# Reshaping a nanobody against RlpA

Our binder covers a patch of strands, loops and a little helix on bacterial RlpA, a probable endolytic peptidoglycan transglycosylase. This surface mixes small polar residues with aromatic and charged ones.

The target sequence: MPRLSAVLLASVVTASACGASALETRTGRASYYSDALAGRSTASGEPYDPGELTAATRDLPFDTRVRVTRVDTGESVVVRVNDRGPFGDRRRIIDLSRAAAERLHMIREGVIEVRVEILAED

The starting nanobody: QVQLVESGGGLVQPGGSLRLSCAASRSSISDYNVGWYRQAPGKERESVASHSRSGSTYYADSVKGRFTISRDNAKNTVYLQMNSLKPEDTAVYYCTTYSGLRSEYSWGQGTQVTVSS

Co-folded model of the target and the binder:
């Protein structure tokens, strides 16, 4: 018979995930990569895979995990930073993989307002 | 705009070695990620190796352990050491500088590497 402690641990983890704090929060705009870029080198050196949940930021260490929340819907996705950018317009703070953009239902719009929460390592 | 000129390509037998060089001008490569791509006839251009601005390296699985990318910021030059060459390595090799996937890439005109007996 499994221990009731395992059920309590799962409940605590769920509550912690719902209330997990970010190390830092940023607000701005997100866009996503063109599929034409598949296989090109990211700034980390990895080839871009449109099916992975990945992103570009100007300054976060590679492999940093961030939660990207679409402001108008509240939908979110967790992505791993493996690239640099966007450059130029400072209101754009993150570029997303195609898979991440699909999770946020942003393909038609192309550019959305987001909140980006930098997550601590487990 | 960075200008890039590759050299060091040629004809080599299987198992041989070549060292490619990429001389940069008009900007310092220290500001960029650098990389080598290749394109074989009838194939899409593919990443071979990269050397990030911070010093991290990436290699395609097909070349890992055989190829080494390096840079010399003082000479403004990128290198690709290619050992244990195979016929499948036959391609035009391009040097590039870039800041990220979506950034503007600067490309050289390429140098031909042919591995044939």
């Amino acid at each position: 018979m499994p221990r009731l402690s395992a059920v309590l641990l799962a409940s605590v983890v769920t509550a912690s995930a719902c209330g997990a704090s970010a190390l830092e929060t940023r607000t701005g705009r997100a866009s996503y990569y063109s599929d034409a870029l598949a296989g090109r080198s990211t700034a980390s050196g990895e080839p871009y895979d449109p099916g992975e949940l990945t992103a570009a930021t100007r300054d976060l260490p590679f492999d940093t995990r961030v939660r990207v929340t679409r402001v108008d819907t509240g939908e979110s996705v967790v992505v791993r930073v493996n690239d640099r950018g966007p450059f130029g317009d400072r209101r754009r703070i993150i570029d997303l993989s195609r898979a991440a953009a699909e999770r946020l239902h942003m393909i038609r719009e192309g550019v959305i307002e987001v909140r980006v929460e930098i997550l601590a390592e487990d | 705009q960075v200008q890039l000129v590759e050299s060091g390509g040629g004809l080599v037998q299987p198992g041989g070695s070549l060292r490619l060089s990429c001389a940069a001008s008009r900007s310092s490569i220290s500001d960029y990620n650098v990389g080598w791509y290749r394109q074989a006839p009838g194939k899409e251009r593919e990443s071979v190796a990269s050397h990030s601005r911070s010093g991290s390296t990436y290699y395609a699985d097909s070349v890992k352990g055989r190829f080494t990318i390096s840079r010399d910021n003082a000479k403004n030059t990128v290198y690709l050491q290619m050992n244990s060459l195979k016929p499948e390595d036959t391609a035009v090799y391009y040097c590039t500088t870039y800041s990220g996937l979506r950034s503007e890439y600067s490309w050289g005109q390429g140098t031909q590497v042919t591995v044939s007996s």

Numbering runs sequentially along each chain rather than by an antibody scheme. However believable they look, all these structures and binding effects are computed, not measured.

## Round 1: S99→L

Introducing S99→L into the binder raises its predicted affinity. This CDR3 position lies against target F87 before and after, and leucine presumably offers the ring more nonpolar surface. This becomes the current lead.

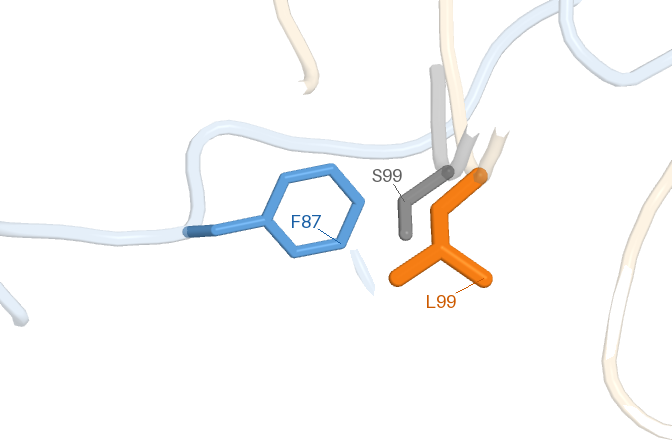
S99→L beside target F87, with the old side chain gray, the new one orange and target residues blue. Each close-up shows one of several predicted models, with close polar atoms joined by dashes; only those that persist from model to model count as bonds in the text.

## Round 2: S56→R, R102→L and Y105→F

Together, S56→R, R102→L and Y105→F appear to boost predicted binding. In CDR2, serine only grazes target S44, whereas arginine reaches target F62 and forms a salt bridge with D63. In CDR3, leucine keeps target Y33, giving up a hydrogen bond to S31 and a salt bridge with D95 but escaping the like charge of R92. Phenylalanine trades a hydrogen bond to the target S41 backbone for contact with R40. We keep all three, though this round cannot divide the credit.

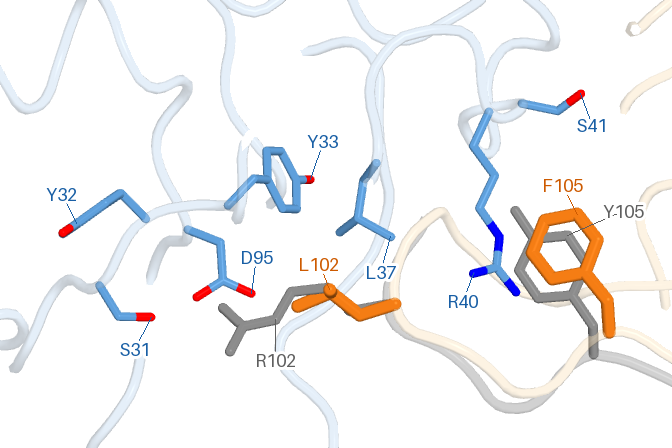
R102→L and Y105→F with target S31, Y33, R40, S41 and D95.

## Round 3: Y58→N, G100→W and L101→M

Per the model, Y58→N, G100→W and L101→M probably impair recognition severely. No reliable placement emerges, so we know only the old contacts. Binder Y58 covers target G45, E46 and P47, G100 skims the surface, and L101 nestles among target Y33, L37, R40 and Y48. Any of the three could be responsible, and none stays.

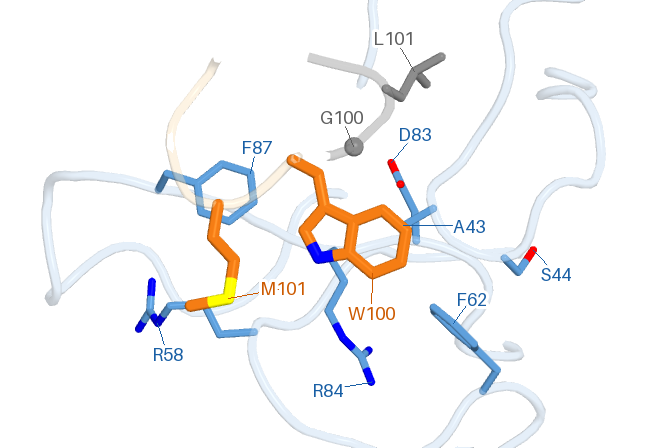
L101→M and G100→W laid onto the earlier pose, near target A43, D83, R84 and F87.

## Round 4: L101→Y

The predicted effect of L101→Y is strongly negative. The model cannot settle on a complex. Leucine's niche, where its backbone also hydrogen-bonds to target D83, may be too tight for a rigid ring. Leucine stays.

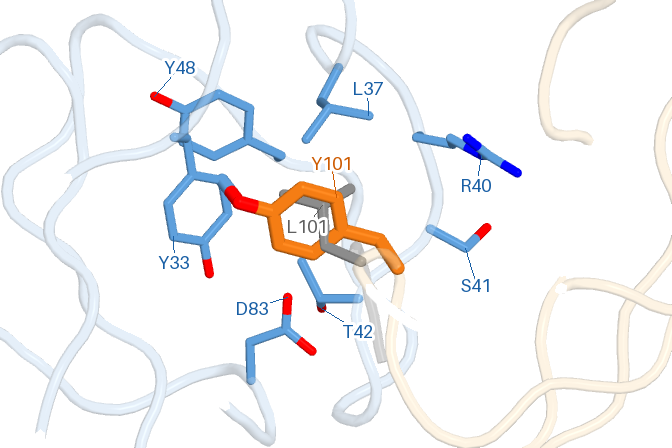
L101→Y among target Y33, L37, R40, Y48 and D83.

## Round 5: S50→N, R56→S and Y98→M

My guess, from the prediction, is that S50→N, R56→S and Y98→M greatly weaken binding. No trustworthy arrangement results. Three sets of contacts are at stake: binder S50 hydrogen-bonds to the target G45 backbone, R56 pairs with target D63, and Y98 rests on target S41 and T42. We cannot separate their effects, and we discard the set.

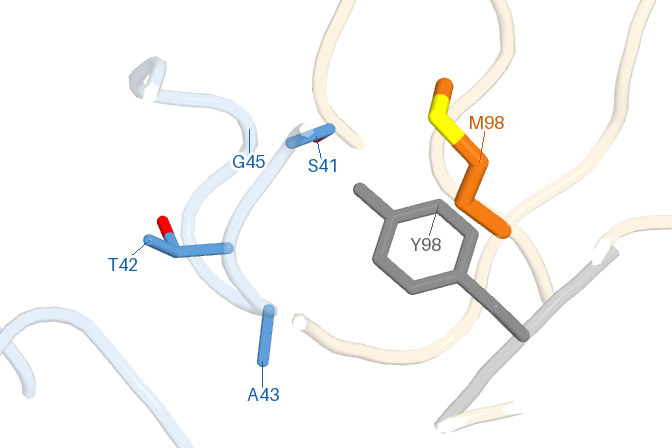
Y98→M near target S41, T42, A43 and G45.

## Round 6: F105→Y

Introducing F105→Y lowers predicted affinity. Tyrosine keeps target R40 and regains the hydrogen bond to the S41 backbone, while binder S47 also bonds to S41 again. The contacts don't explain the decline, though burying a hydroxyl may cost more than its bond repays. We keep phenylalanine.

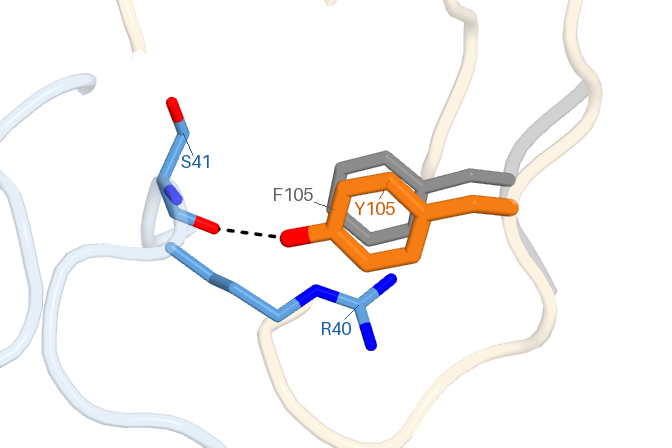
F105→Y beside target R40 and S41.

## Round 7: F105→D

In the calculations, F105→D appears to compromise binding badly. Aspartate forms a salt bridge with target R40, but the ring is gone, and binder R56 loses target F62. Nonpolar cover here seems worth more than a charge pair, so the current lead stands.

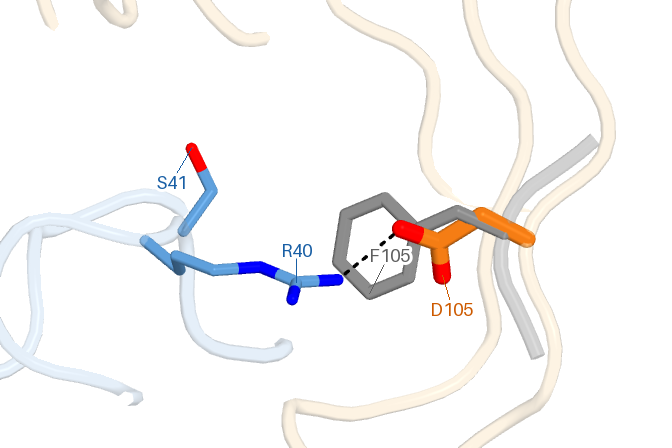
F105→D beside target R40 and S41.

## Round 8: Y58→S

Per the model, Y58→S probably impairs recognition sharply. This CDR2 residue gives up target G45, E46 and P47 for a hydrogen bond to S41, and binder framework residue Y37 loses its own bonds to S41. The broad ring may hold the whole interface in register. We retain it.

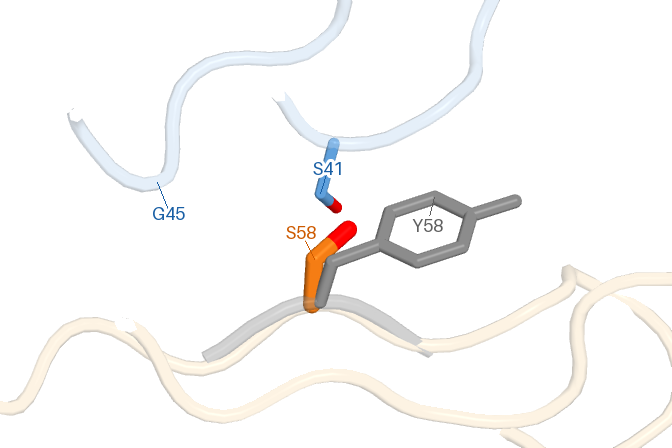
Y58→S with target S41 and G45, the old binder laid onto the new pose.

## Round 9: S52→T

The computed effect of S52→T is positive. Both residues sit in CDR2 against target S44. Binder R56 gains a hydrogen bond to the S44 backbone and F105 gains target S41, while binder N33 and L99 lose target A43 and F87, respectively. The extra methyl perhaps adjusts how the binder sits. This is now the current lead.

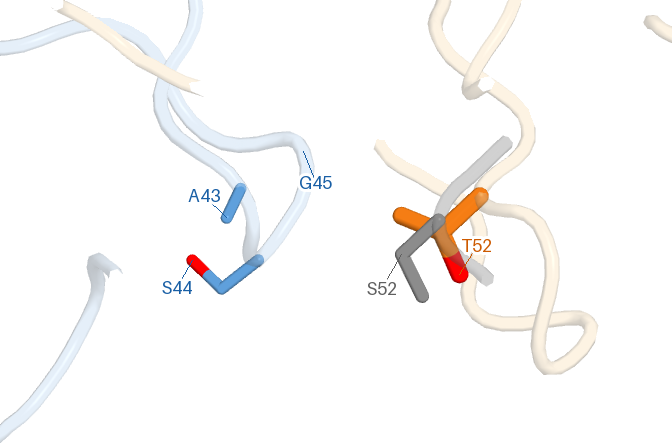
S52→T near target A43, S44 and G45.

## Round 10: R56→S

I expect from the model that R56→S weakens binding. Arginine engages target S44, F62 and D63, while serine holds nothing steadily. Both length and positive charge probably matter here, so arginine remains.

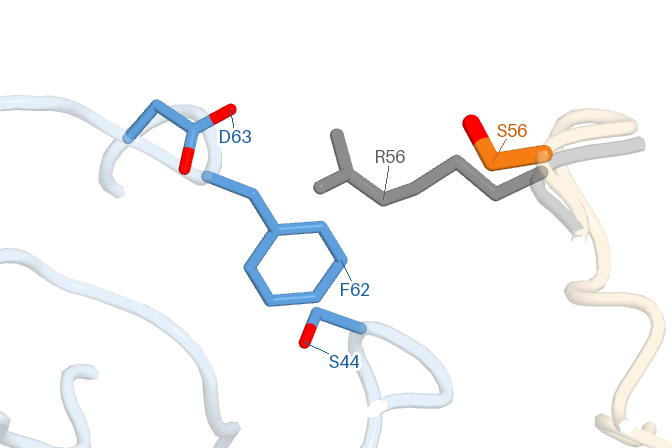
R56→S with target S44, F62 and D63.

## Round 11: T52→Y, Y58→K and F105→T

Introducing T52→Y, Y58→K and F105→T drastically lowers predicted affinity. The binder finds no dependable position. We have added bulk beside target S44 and removed the rings covering target G45 to P47 and R40 to S41. Blame cannot be assigned, and all three are dropped.

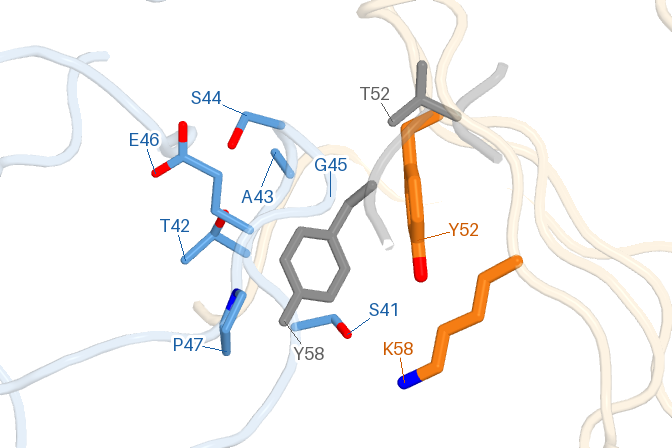
T52→Y and Y58→K along target S41 to P47.

## Round 12: R56→S, L102→Q and F105→Y

As modelled, R56→S, L102→Q and F105→Y appear to compromise binding heavily. Serine again makes no lasting contact, glutamine keeps target Y33 and adds L37, and tyrosine bonds to the target S41 backbone. The replacements at 56 and 105 each fare worse alone, so glutamine's share is unclear. The current lead is unchanged.

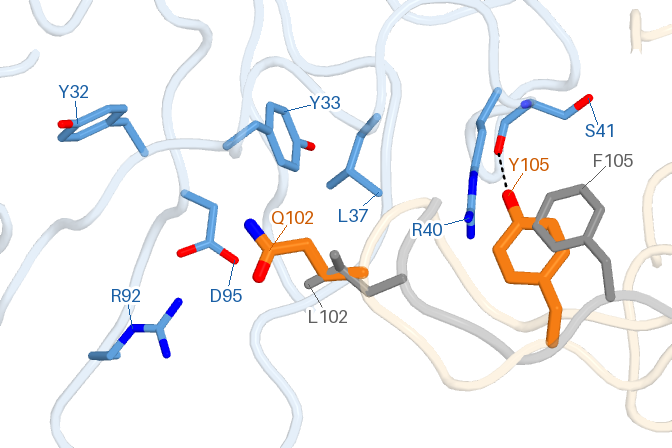
L102→Q and F105→Y with target Y33, L37, R40 and S41.

## Round 13: T52→Y

Per the model, T52→Y probably impairs recognition profoundly. Even alone, it leaves the complex without a credible geometry. Threonine lies directly against target S44, where there is likely no room for a ring. Threonine stays.

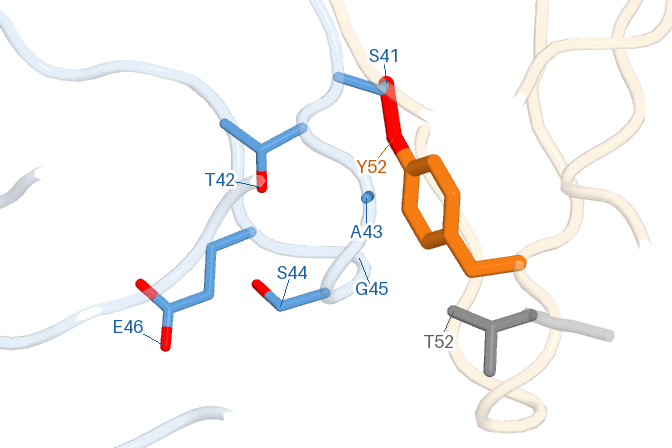
T52→Y near target A43, S44 and G45.

## Round 14: L101→I

The predicted effect of L101→I is roughly neutral. Isoleucine keeps target Y33, L37, R40 and Y48 and adds side-chain contact with T42 and D83, but loses the backbone hydrogen bond to D83. The niche seems to accept either branched shape. We continue with leucine.

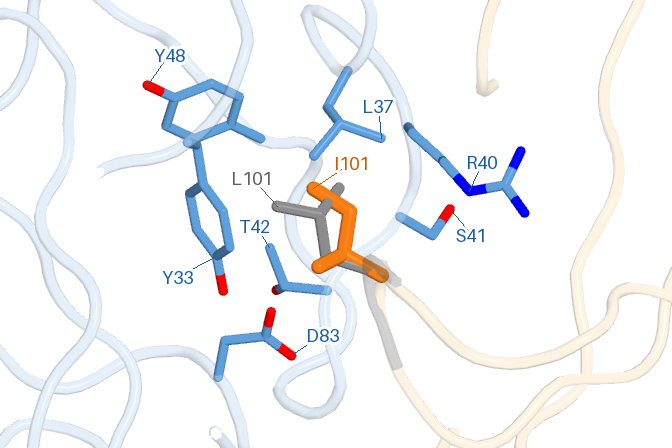
L101→I among target Y33, L37, R40, T42, Y48 and D83.

## Round 15: L101→Y

My reading of the prediction is that L101→Y, now alongside T52, greatly weakens binding. Again no convincing complex forms. Since isoleucine fits between target Y33, L37, R40 and Y48, tyrosine's bulk or hydroxyl is the likely obstacle. We set it aside.

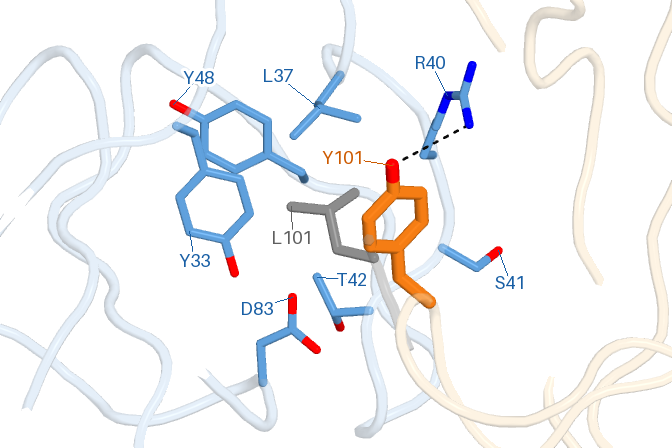
L101→Y with target Y33, L37, R40, Y48 and D83.

## Round 16: T52→A, G100→Y and L102→V

Introducing T52→A, G100→Y and L102→V raises predicted affinity. Alanine only brushes target A43 to G45, and valine preserves contact with target Y33. Where glycine hardly reaches the target, tyrosine lies against its R84 and F87. That added surface is an appealing explanation, but no variant isolates it. All three carry forward.

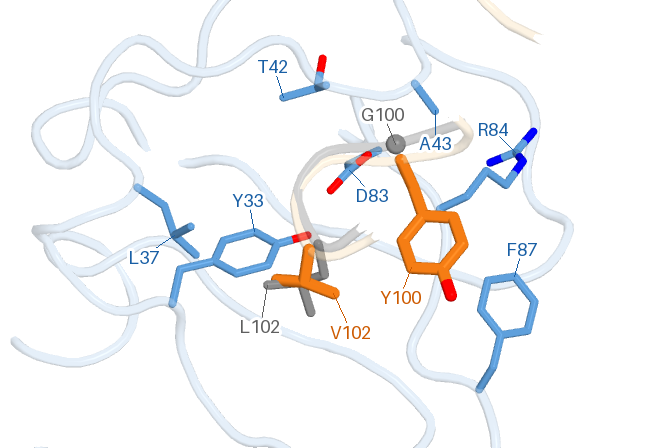
G100→Y and L102→V with target Y33, L37, R84 and F87.

## What this target wants

Round 16 gives the best design, with a confidently modelled interface and far better predicted binding than the start. It carries S52→A, S56→R, S99→L, G100→Y, R102→V and Y105→F.

The final sequence: QVQLVESGGGLVQPGGSLRLSCAASRSSISDYNVGWYRQAPGKERESVASHARSGRTYYADSVKGRFTISRDNAKNTVYLQMNSLKPEDTAVYYCTTYLYLVSEFSWGQGTQVTVSS

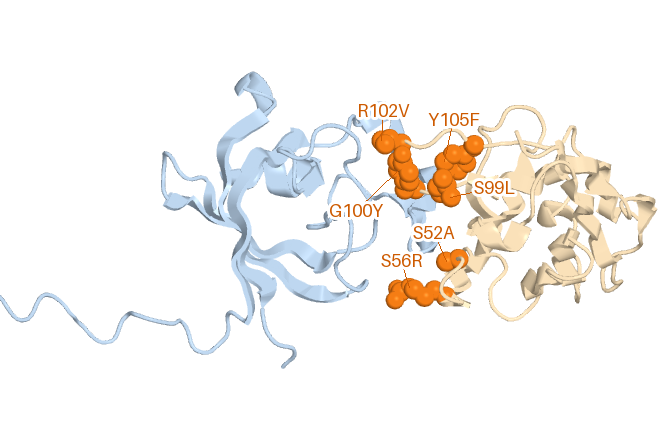
The final complex, with the target pale blue, the binder pale orange and side chains that differ from the start as orange spheres.

The predictions favor a binder that grips target R40 to P47 with aromatic rings: Y58 over G45 to P47, and F105 against R40 and S41. Binder Y37, S50 and Y98 add hydrogen bonds along this stretch, though none is tested alone.

They also favor leucine or isoleucine at binder position 101, between target Y33, L37, R40 and Y48, a small residue at 52, and arginine at 56 to meet target D63. Leucine helps at 99, although its contact with target F87 does not last. Tyrosine at 100 and a branched nonpolar residue at 102 have support only in combinations.

By these predictions, avoid tyrosine at 52 or 101, serine at 56 or 58, and tyrosine or aspartate at 105. On this surface, a new hydrogen bond or salt bridge does not appear to repay the loss of a well-placed ring.